# Design review: a nanobody against a Mongoliitalea HPt domain

Target, an HPt domain-containing protein from Mongoliitalea: MPINLNIIDVLAEGDIEFKNELVTALYNSLNEFKERYILGAREHDMAAIQEIRHKVKPSLSLFEMHELTRIVYEGKAILEENGFSPEFRDHLILFRQQVDQAIAYIKPLVEA

Starting nanobody: QVQLQESGGGLVQPGGSLRLSCAASGLISNKRFRSWYRQAPGKERELVATTGRSGVGTQYADSVKGRFTISRDNAKNTVSLQMNSLKPEDTAVYYCNLFDLIGGKIPEYWGQGTQVTVSS

Structure prediction before any mutation:
């Protein structure tokens, strides 16, 4: 599963309003992450990718988003070693698939 | 302004215990998470433990589950990390964090850290 939703319930401690705020904020953060990461890749903007990676990393950690985290760190290594290469383009396919799965996974909770 | 001060680090043998404490000044909101992170040399800072607003909800990194216990005392505005069965791989600078993980618009506060060294 792309996001450990049980952690949201544990941290909200029964506060439904706070839970809804957390869910909405995570959803918005994942959409921002996707948008800025892909734009940075299109523009070959290494600093923009680094910035959005840094911004999102605490959320990836807290919500146990292990597969997206793995893919993000693999992309970091590829970019640092080979730049905007065919390998990085292959990474972007996997990144888009994984971030979209996470967004789709949480979206029903935002709309509920 | 919120200021965070960690304490309780030190040198300990494998299998030993330490208790870290973090005092926060200036912040009253009990809706924020209290977290411990750690950073070993050459590694990324990683989440160790988090507790919700009352201290009842807790979450731990897999590498420390069963060995570490986070607790908070809202009356004293402190968060603590009890670390048992310490291993060399627990060696790191430990940071407490007052952090809203959503959106980054609420201020994120870090302490200066306390060193924990587990060495035989």
């Amino acid at each position: 599963m792309p996001i450990n939703l049980n952690i949201i319930d544990v941290l909200a401690e029964g506060d439904i309003e706070f839970k809804n705020e957390l869910v909405t904020a995570l959803y918005n953060s994942l959409n921002e992450f996707k948008e800025r990461y892909i734009l940075g890749a299109r523009e070959h903007d290494m600093a923009a990718i680094q910035e959005i990676r840094h911004k999102v990393k605490p959320s990836l950690s807290l919500f146990e988003m292990h597969e997206l985290t793995r893919i993000v760190y693999e992309g970091k290594a590829i970019l640092e070693e080979n730049g905007f290469s065919p390998e990085f383009r292959d990474h972007l396919i996997l990144f888009r698939q994984q971030v979209d799965q996470a967004i789709a996974y949480i979206k029903p909770l935002v709309e509920a | 302004q919120v200021q965070l001060q960690e304490s309780g680090g030190g040198l300990v043998q494998p299998g030993g215990s330490l208790r870290l404490s973090c005092a926060a000044s200036g912040l009253i909101s009990n809706k924020r998470f209290r977290s411990w992170y750690r950073q070993a040399p050459g590694k990324e800072r990683e989440l160790v433990a988090t507790t919700g607003r009352s201290g009842v909800g807790t979450q731990y990194a897999d590498s420390v589950k069963g060995r570490f216990t986070i607790s908070r005392d809202n009356a004293k505005n402190t968060v603590s990390l009890q670390m048992n069965s310490l291993k060399p791989e627990d060696t790191a600078v430990y940071y407490c964090n007052l952090f809203d993980l959503i959106g980054g618009k609420i201020p994120e506060y870090w302490g200066q850290g306390t060193q924990v060294t587990v060495s035989s």

The site was mostly helical, with the target's hydrophobic Leu11, Phe18, Leu22 and Leu62 flanked by an acidic loop (Glu13, Asp15) and by Lys57 and Pro58. The binder set Phe33 of CDR1 against the hydrophobic patch and CDR2 along the loop, while its framework Glu44 formed salt bridges with target Lys57 and Lys76.

Numbering is sequential along each chain rather than following an antibody scheme. All structures and effects on binding were computed, not measured.

## Trial 1

Glycine in place of Phe33, tyrosine in place of Ser54 and arginine in place of Gly55 were predicted to impair binding. No reliable pose emerged. Phe33 had touched all four residues of the target's hydrophobic patch, so removing its ring may have left a gap.

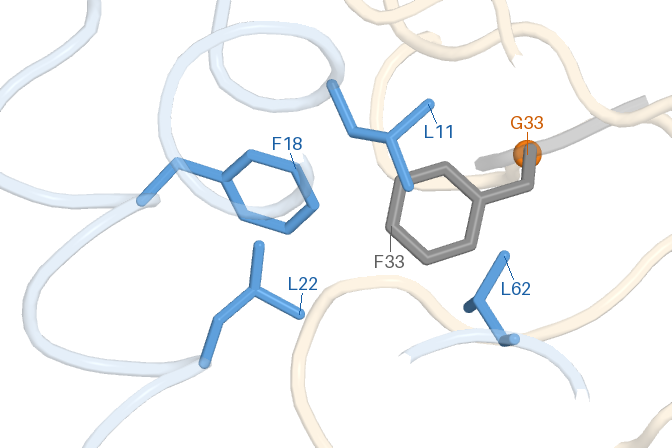
Glycine in place of Phe33, overlaid on the earlier pose near target Leu11, Phe18, Leu22 and Leu62, with the old side chain gray, the new residue orange and the target blue. The close-ups each come from a single predicted structure, whose polar contacts are dashed; the text goes by what most predictions agree on, which may be fewer bonds.

## Trial 2

Aspartate in place of Lys31, tyrosine in place of Gly52 and methionine in place of Ile102 gave a predicted loss. The binder could not be placed with confidence. Lys31 had grazed target Asp15, which might repel another acid, and Ile102 had rested on target Leu22.

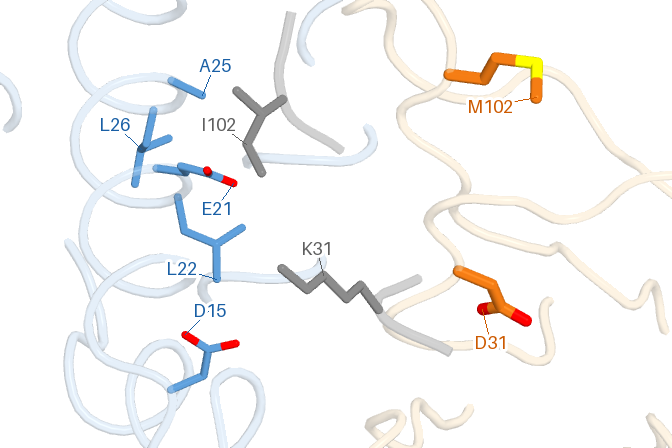
Methionine 102 and aspartate 31, overlaid on the earlier pose near target Asp15, Glu21 and Leu22.

## Trial 3

Leucine in place of Gly52, glutamine in place of Gly55 and proline in place of Leu101 were expected to hurt. The pose became uncertain. All three original residues had only brushed the target, so altered loop shape was a likelier cause than lost contacts.

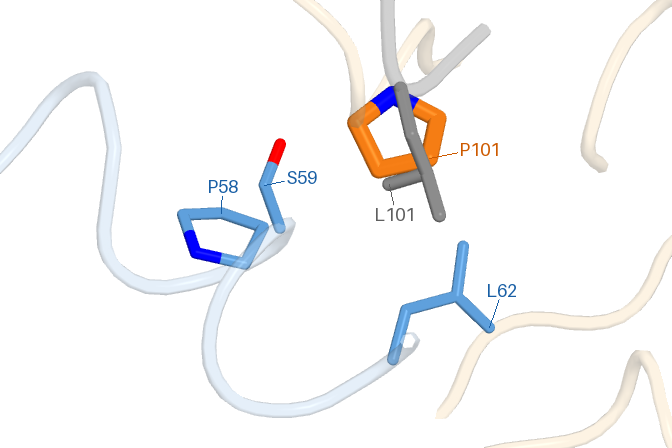
Proline in place of Leu101, with target Pro58, Ser59 and Leu62.

## Trial 4

With tyrosine in place of Thr50, valine in place of Gly55 and phenylalanine in place of Leu101, the predicted effect was negative. No dependable pose was found. Thr50 had sat against target Leu11 and Leu62, where a ring may not have fitted.

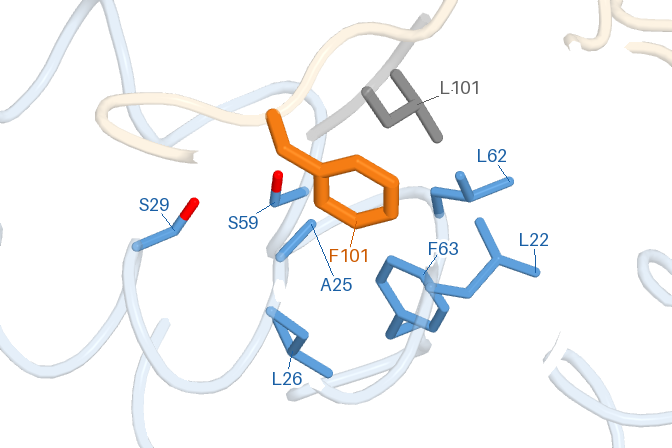
Phenylalanine in place of Leu101, with target Leu22, Leu26, Leu62 and Phe63.

## Trial 5

Aspartate in place of Gly57, valine in place of Thr58 and asparagine in place of Phe99 were predicted to be deleterious. The model settled on no clear pose. Gly57's backbone had hydrogen-bonded to target Glu13, an awkward neighbor for aspartate, and Phe99 had covered target Pro58.

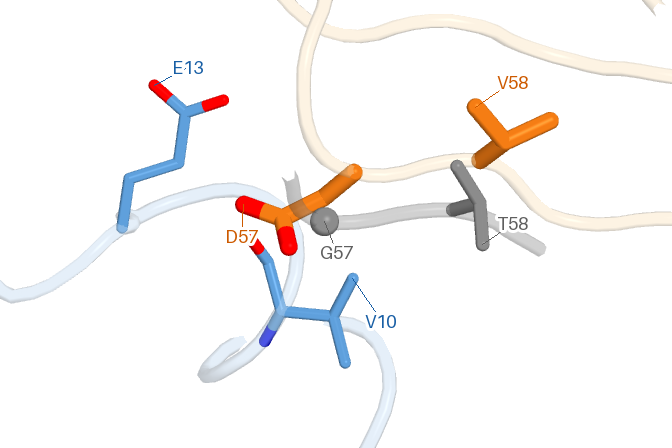
Aspartate 57 and valine 58, with target Val10 and Glu13.

## Trial 6

Proline in place of Phe33, threonine in place of Ser54 and tyrosine in place of Gly55 brought a predicted loss. The binder's placement was unreliable. Proline probably could not span the target's hydrophobic patch as phenylalanine had, though either CDR2 change might also have contributed.

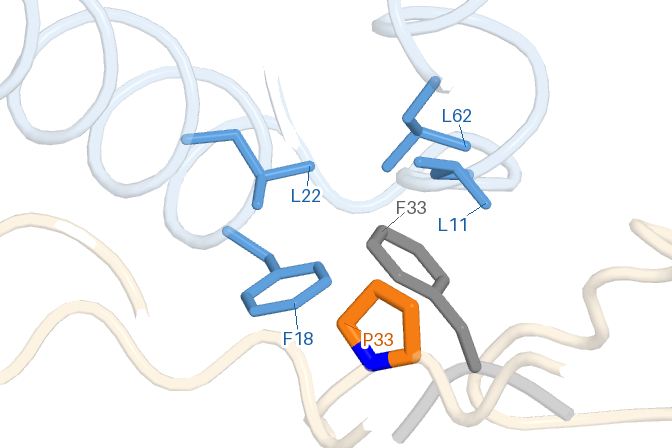
Proline in place of Phe33, with target Leu11, Phe18, Leu22 and Leu62.

## Trial 7

Isoleucine in place of Phe33, glutamate in place of Thr50 and tyrosine in place of Gly55 were expected to hurt. Again the pose was unresolved. Isoleucine kept position 33 hydrophobic, but glutamate may have buried a charge beside target Leu11 and Leu62. The starting nanobody remained the best design so far.

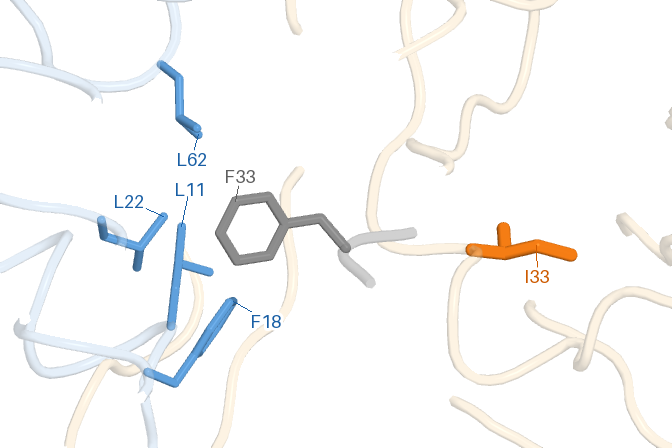
Isoleucine in place of Phe33, overlaid on the earlier pose near target Leu11, Phe18, Leu22 and Leu62.

## Trial 8

Tyrosine in place of Ser54, leucine in place of Ile106 and tyrosine in place of Glu108 were predicted to improve binding greatly. All three were carried forward.

Neither CDR3 position had made steady contact before. Now Leu106 lay against target Leu22 and Ala25, while Tyr108 rested on target Lys55 and Pro58 and hydrogen-bonded to the backbone of target His54 and Lys55. Tyrosine suited this spot in offering both a flat nonpolar face and a hydroxyl. In CDR2, Tyr54 kept the backbone bond to target Glu13 and traded serine's side-chain bond for packing.

The pose also shifted. Binder Lys31 reached target Glu21, Tyr37 bonded to the backbone of target Pro58, and Gly55 bonded to target Glu13, while Thr50 left target Leu11. The gain could not be assigned to one change.

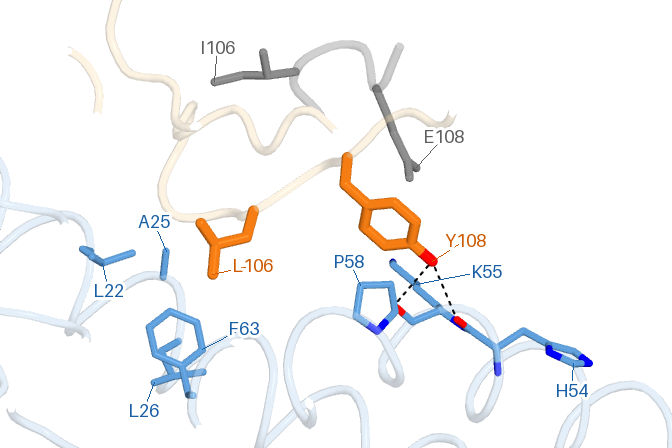
Tyrosine 108 and leucine 106, with target Leu22, Ala25, His54, Lys55 and Pro58.

## Trial 9

Methionine in place of Phe33, proline in place of Val56 and phenylalanine in place of Tyr108 produced a large predicted loss. Met33 gained target Phe18 but lost Leu62. Pro56, lacking an amide hydrogen, gave up the backbone bond to target Glu13. Phe108 still touched target Pro58 but had no hydroxyl for the bonds to His54 and Lys55.

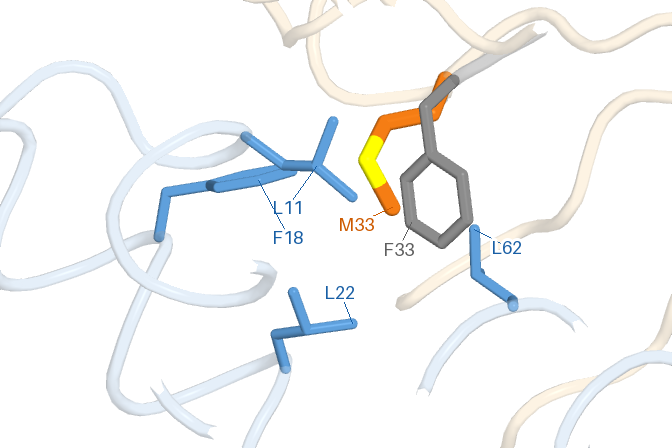
Methionine in place of Phe33, with target Leu11, Phe18, Leu22 and Leu62.

## Trial 10

Tryptophan in place of Phe33, isoleucine in place of Arg53 and isoleucine in place of Val56 were predicted to be beneficial. This became the best design so far.

In the shifted pose, Phe33 had touched target Leu11, Leu22 and Leu62, and the larger Trp33 added Phe18. Ile53 gave up arginine's salt bridge to target Asp15, but packed against Ala12, Asp15 and Phe18 and made a backbone-to-backbone bond with Leu11. Ile56 kept its backbone bond to target Glu13, though not valine's packing. Fuller hydrophobic coverage plausibly outweighed the lost charge pair.

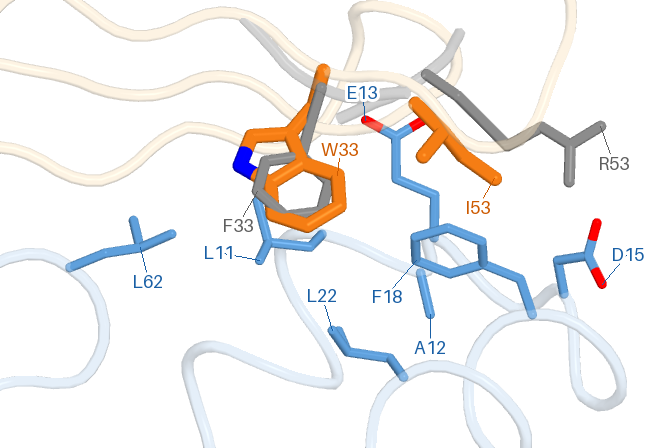
Tryptophan 33 and isoleucine 53, with target Leu11, Ala12, Asp15, Phe18, Leu22 and Leu62.

## Trial 11

Serine in place of Asn30, arginine in place of Tyr54 and valine in place of Leu101 were predicted to impair binding. Arg54 gained a salt bridge to target Glu13 but lost tyrosine's hydrogen bond to Asp15. Val101 kept leucine's partners, target Phe18, Glu21 and Leu22, yet binder Leu106 slipped off Leu22. Position 30 made no steady contact either way.

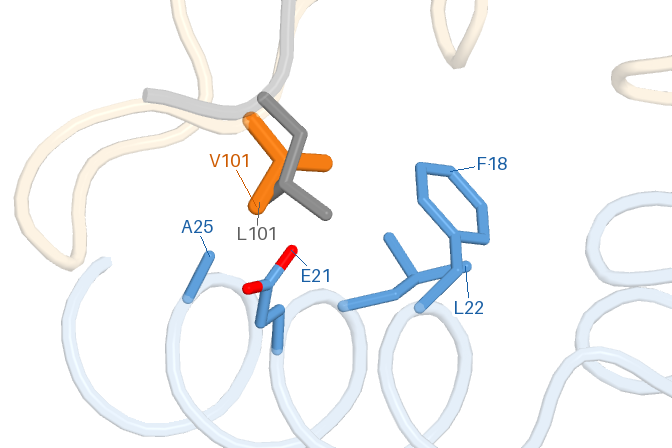
Valine in place of Leu101, with target Phe18, Glu21 and Leu22.

## Trial 12

For arginine in place of Tyr54, serine in place of Gly57 and leucine in place of Lys105, the predicted effect was negative. Arg54 lost tyrosine's packing on target Glu13 and its bond to Asp15, and formed no salt bridge. Ser57 added contact with target Val10 and Glu13, which apparently did not compensate. Position 105 still only grazed target Ala25.

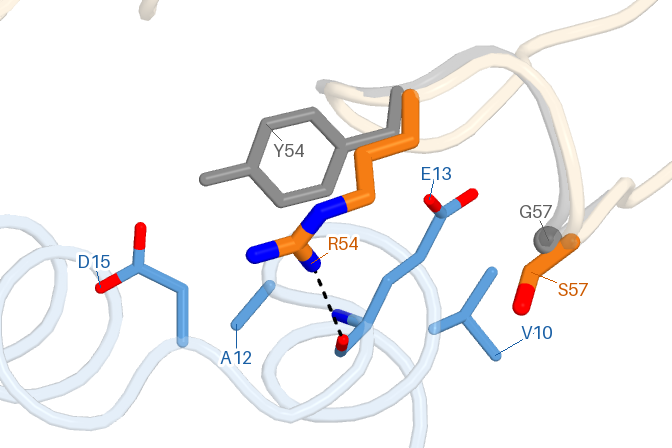
Arginine 54 and serine 57, with target Val10, Glu13 and Asp15.

## Trial 13

Serine in place of Gly57, valine in place of Leu101 and leucine in place of Lys105 were expected to hurt. The contacts did not explain this: Val101 kept its partners, Ser57 added packing as before, and binder Ile56 gained packing on target Glu13. With Tyr54 intact here, arginine might not have been the only problem in the previous two trials.

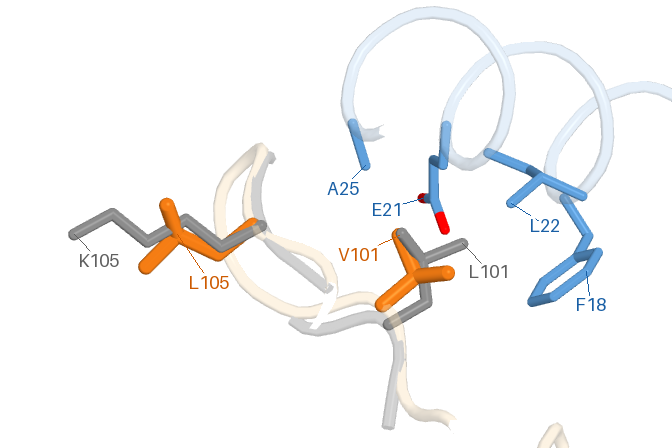
Valine 101 and leucine 105, with target Phe18, Glu21, Leu22 and Ala25.

## Trial 14

Asparagine in place of Gly52, methionine in place of Asn97 and tyrosine in place of Leu101 were predicted to be strongly deleterious. No trustworthy pose remained. Gly52's backbone had bonded to target Glu13, and Leu101 had fitted against target Phe18, Glu21 and Leu22. Extra bulk at either position may have disrupted the fit.

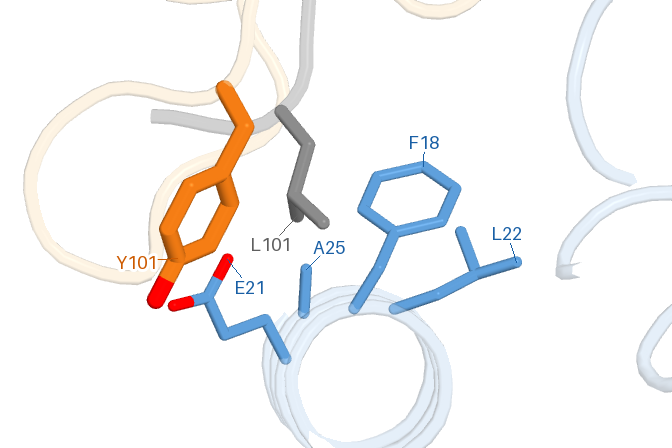
Tyrosine in place of Leu101, with target Phe18, Glu21 and Leu22.

## Trial 15

Glutamine in place of Lys31, isoleucine in place of Gly104 and tryptophan in place of Tyr108 led to a large predicted loss. Gln31 lost the salt bridge to target Glu21 and the contact with Phe18. Ile104 lost glycine's backbone bond to target Asn28. Trp108 lay on target Pro58, Ser59 and Leu62 without tyrosine's hydrogen bonds, suggesting that a larger ring was no substitute for the hydroxyl.

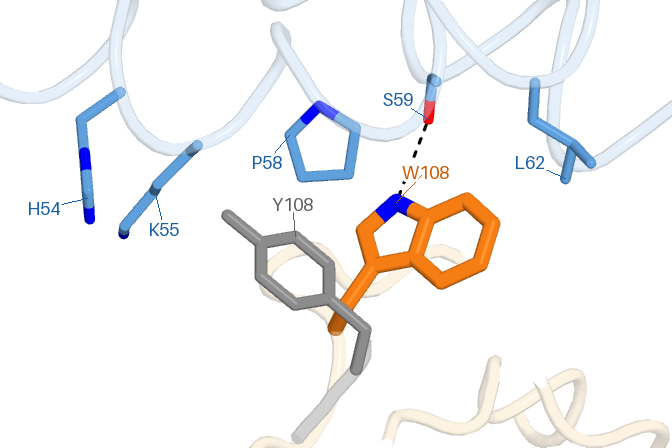
Tryptophan in place of Tyr108, with target His54, Lys55, Pro58, Ser59 and Leu62.

## Trial 16

Arginine in place of Trp33, glutamine in place of Thr50 and serine in place of Ile53 were expected to hurt badly. The binder had no convincing pose. All three original residues had touched the target's hydrophobic patch, which probably accommodated charged and more polar replacements poorly.

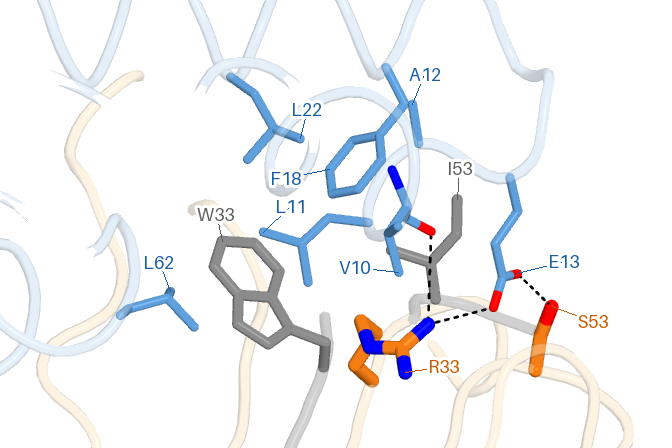
Arginine 33 and serine 53, with target Leu11, Ala12, Phe18, Leu22 and Leu62.

## Trial 17

Proline in place of Gly52, aspartate in place of Gly55 and glutamine in place of Tyr108 were predicted to impair binding severely. Pro52 packed against target Leu11 and Glu13 but lost the backbone bond to Glu13, and neighboring Ile53 lost its bond to target Leu11. Asp55 kept its backbone bond while bringing a like charge near Glu13. Gln108 bonded to the backbone of target Lys55 but no longer to His54.

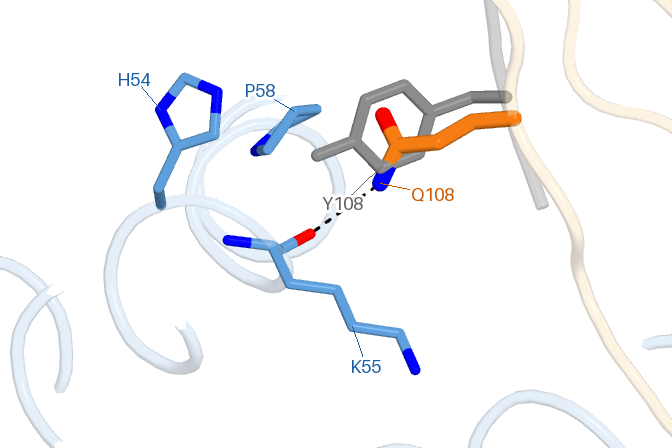
Glutamine in place of Tyr108, with target His54, Lys55 and Pro58.

## Trial 18

Arginine in place of Tyr54, serine in place of Gly57 and glutamate in place of Pro107 gave a predicted loss. Positions 54 and 57 behaved as in trial 12. Glu107 formed a new salt bridge with target Lys55, and binder Lys105 another with target Glu32. However, binder Lys31, Leu106 and Tyr108 lost their links to target Glu21, Leu22 and His54, respectively, which may have offset the new pairs.

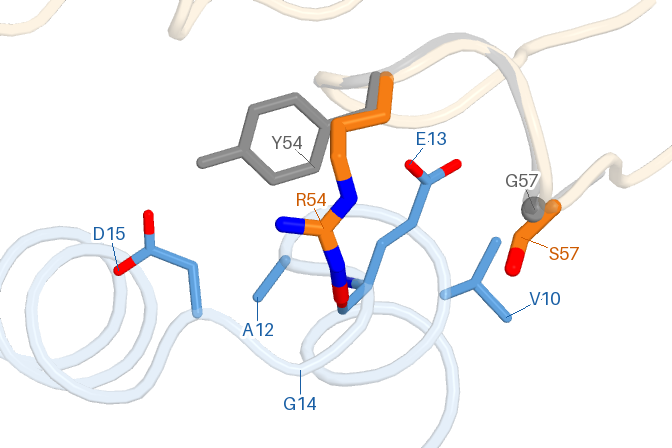
Arginine 54 and serine 57, with target Val10, Glu13 and Asp15.

## Trial 19

With tyrosine in place of Trp33, aspartate in place of Gly55 and tryptophan in place of Thr58, the predicted effect was strongly negative. Tyr33 touched target Leu11 and Phe18 but no longer Leu22 or Leu62, covering only half the patch. Asp55 again held its backbone bond to target Glu13, although binder Gly52 lost its own. Trp58 made no steady contact.

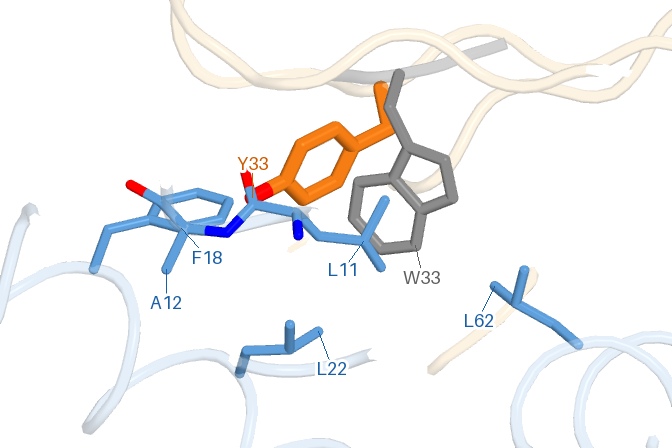
Tyrosine in place of Trp33, with target Leu11, Phe18, Leu22 and Leu62.

## The resulting design

The best design overall came from trial 10, with a confidently modelled interface and a large predicted gain over the start. It carried Trp33, Ile53, Tyr54, Ile56, Leu106 and Tyr108.

Final sequence: QVQLQESGGGLVQPGGSLRLSCAASGLISNKRWRSWYRQAPGKERELVATTGIYGIGTQYADSVKGRFTISRDNAKNTVSLQMNSLKPEDTAVYYCNLFDLIGGKLPYYWGQGTQVTVSS

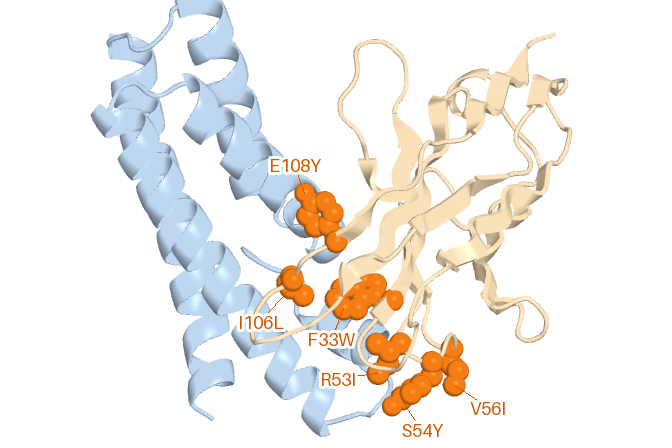
The final complex, with the target pale blue, the binder pale orange and the side chains that differ from the start as orange spheres.

## What this target wants

Every trial combined three changes, so preferences at single positions remain inferences.

The predictions favored broad hydrophobic coverage of target Leu11, Phe18, Leu22 and Leu62. Tryptophan at binder position 33 reached all four, supported by isoleucine at 53 and leucines at 101 and 106. At binder position 108, they favored tyrosine, the only residue tried that both covered target Pro58 and bonded to the backbone of His54 and Lys55.

Target Glu13 was held by backbone hydrogen bonds from binder positions 52 and 54 through 57. Here the predictions favored glycines at 52, 55 and 57, with tyrosine at 54 also reaching target Asp15. At the edges, binder Lys31 paired with target Glu21, and binder Glu44 with target Lys57 and Lys76, though Glu44 was never varied.

The predictions argued against designs with small or charged residues at binder position 33, bulkier or charged ones at 50, and prolines or acids in the stretch around target Glu13. New salt bridges did not bring a predicted gain when existing packing and hydrogen bonds were lost alongside them.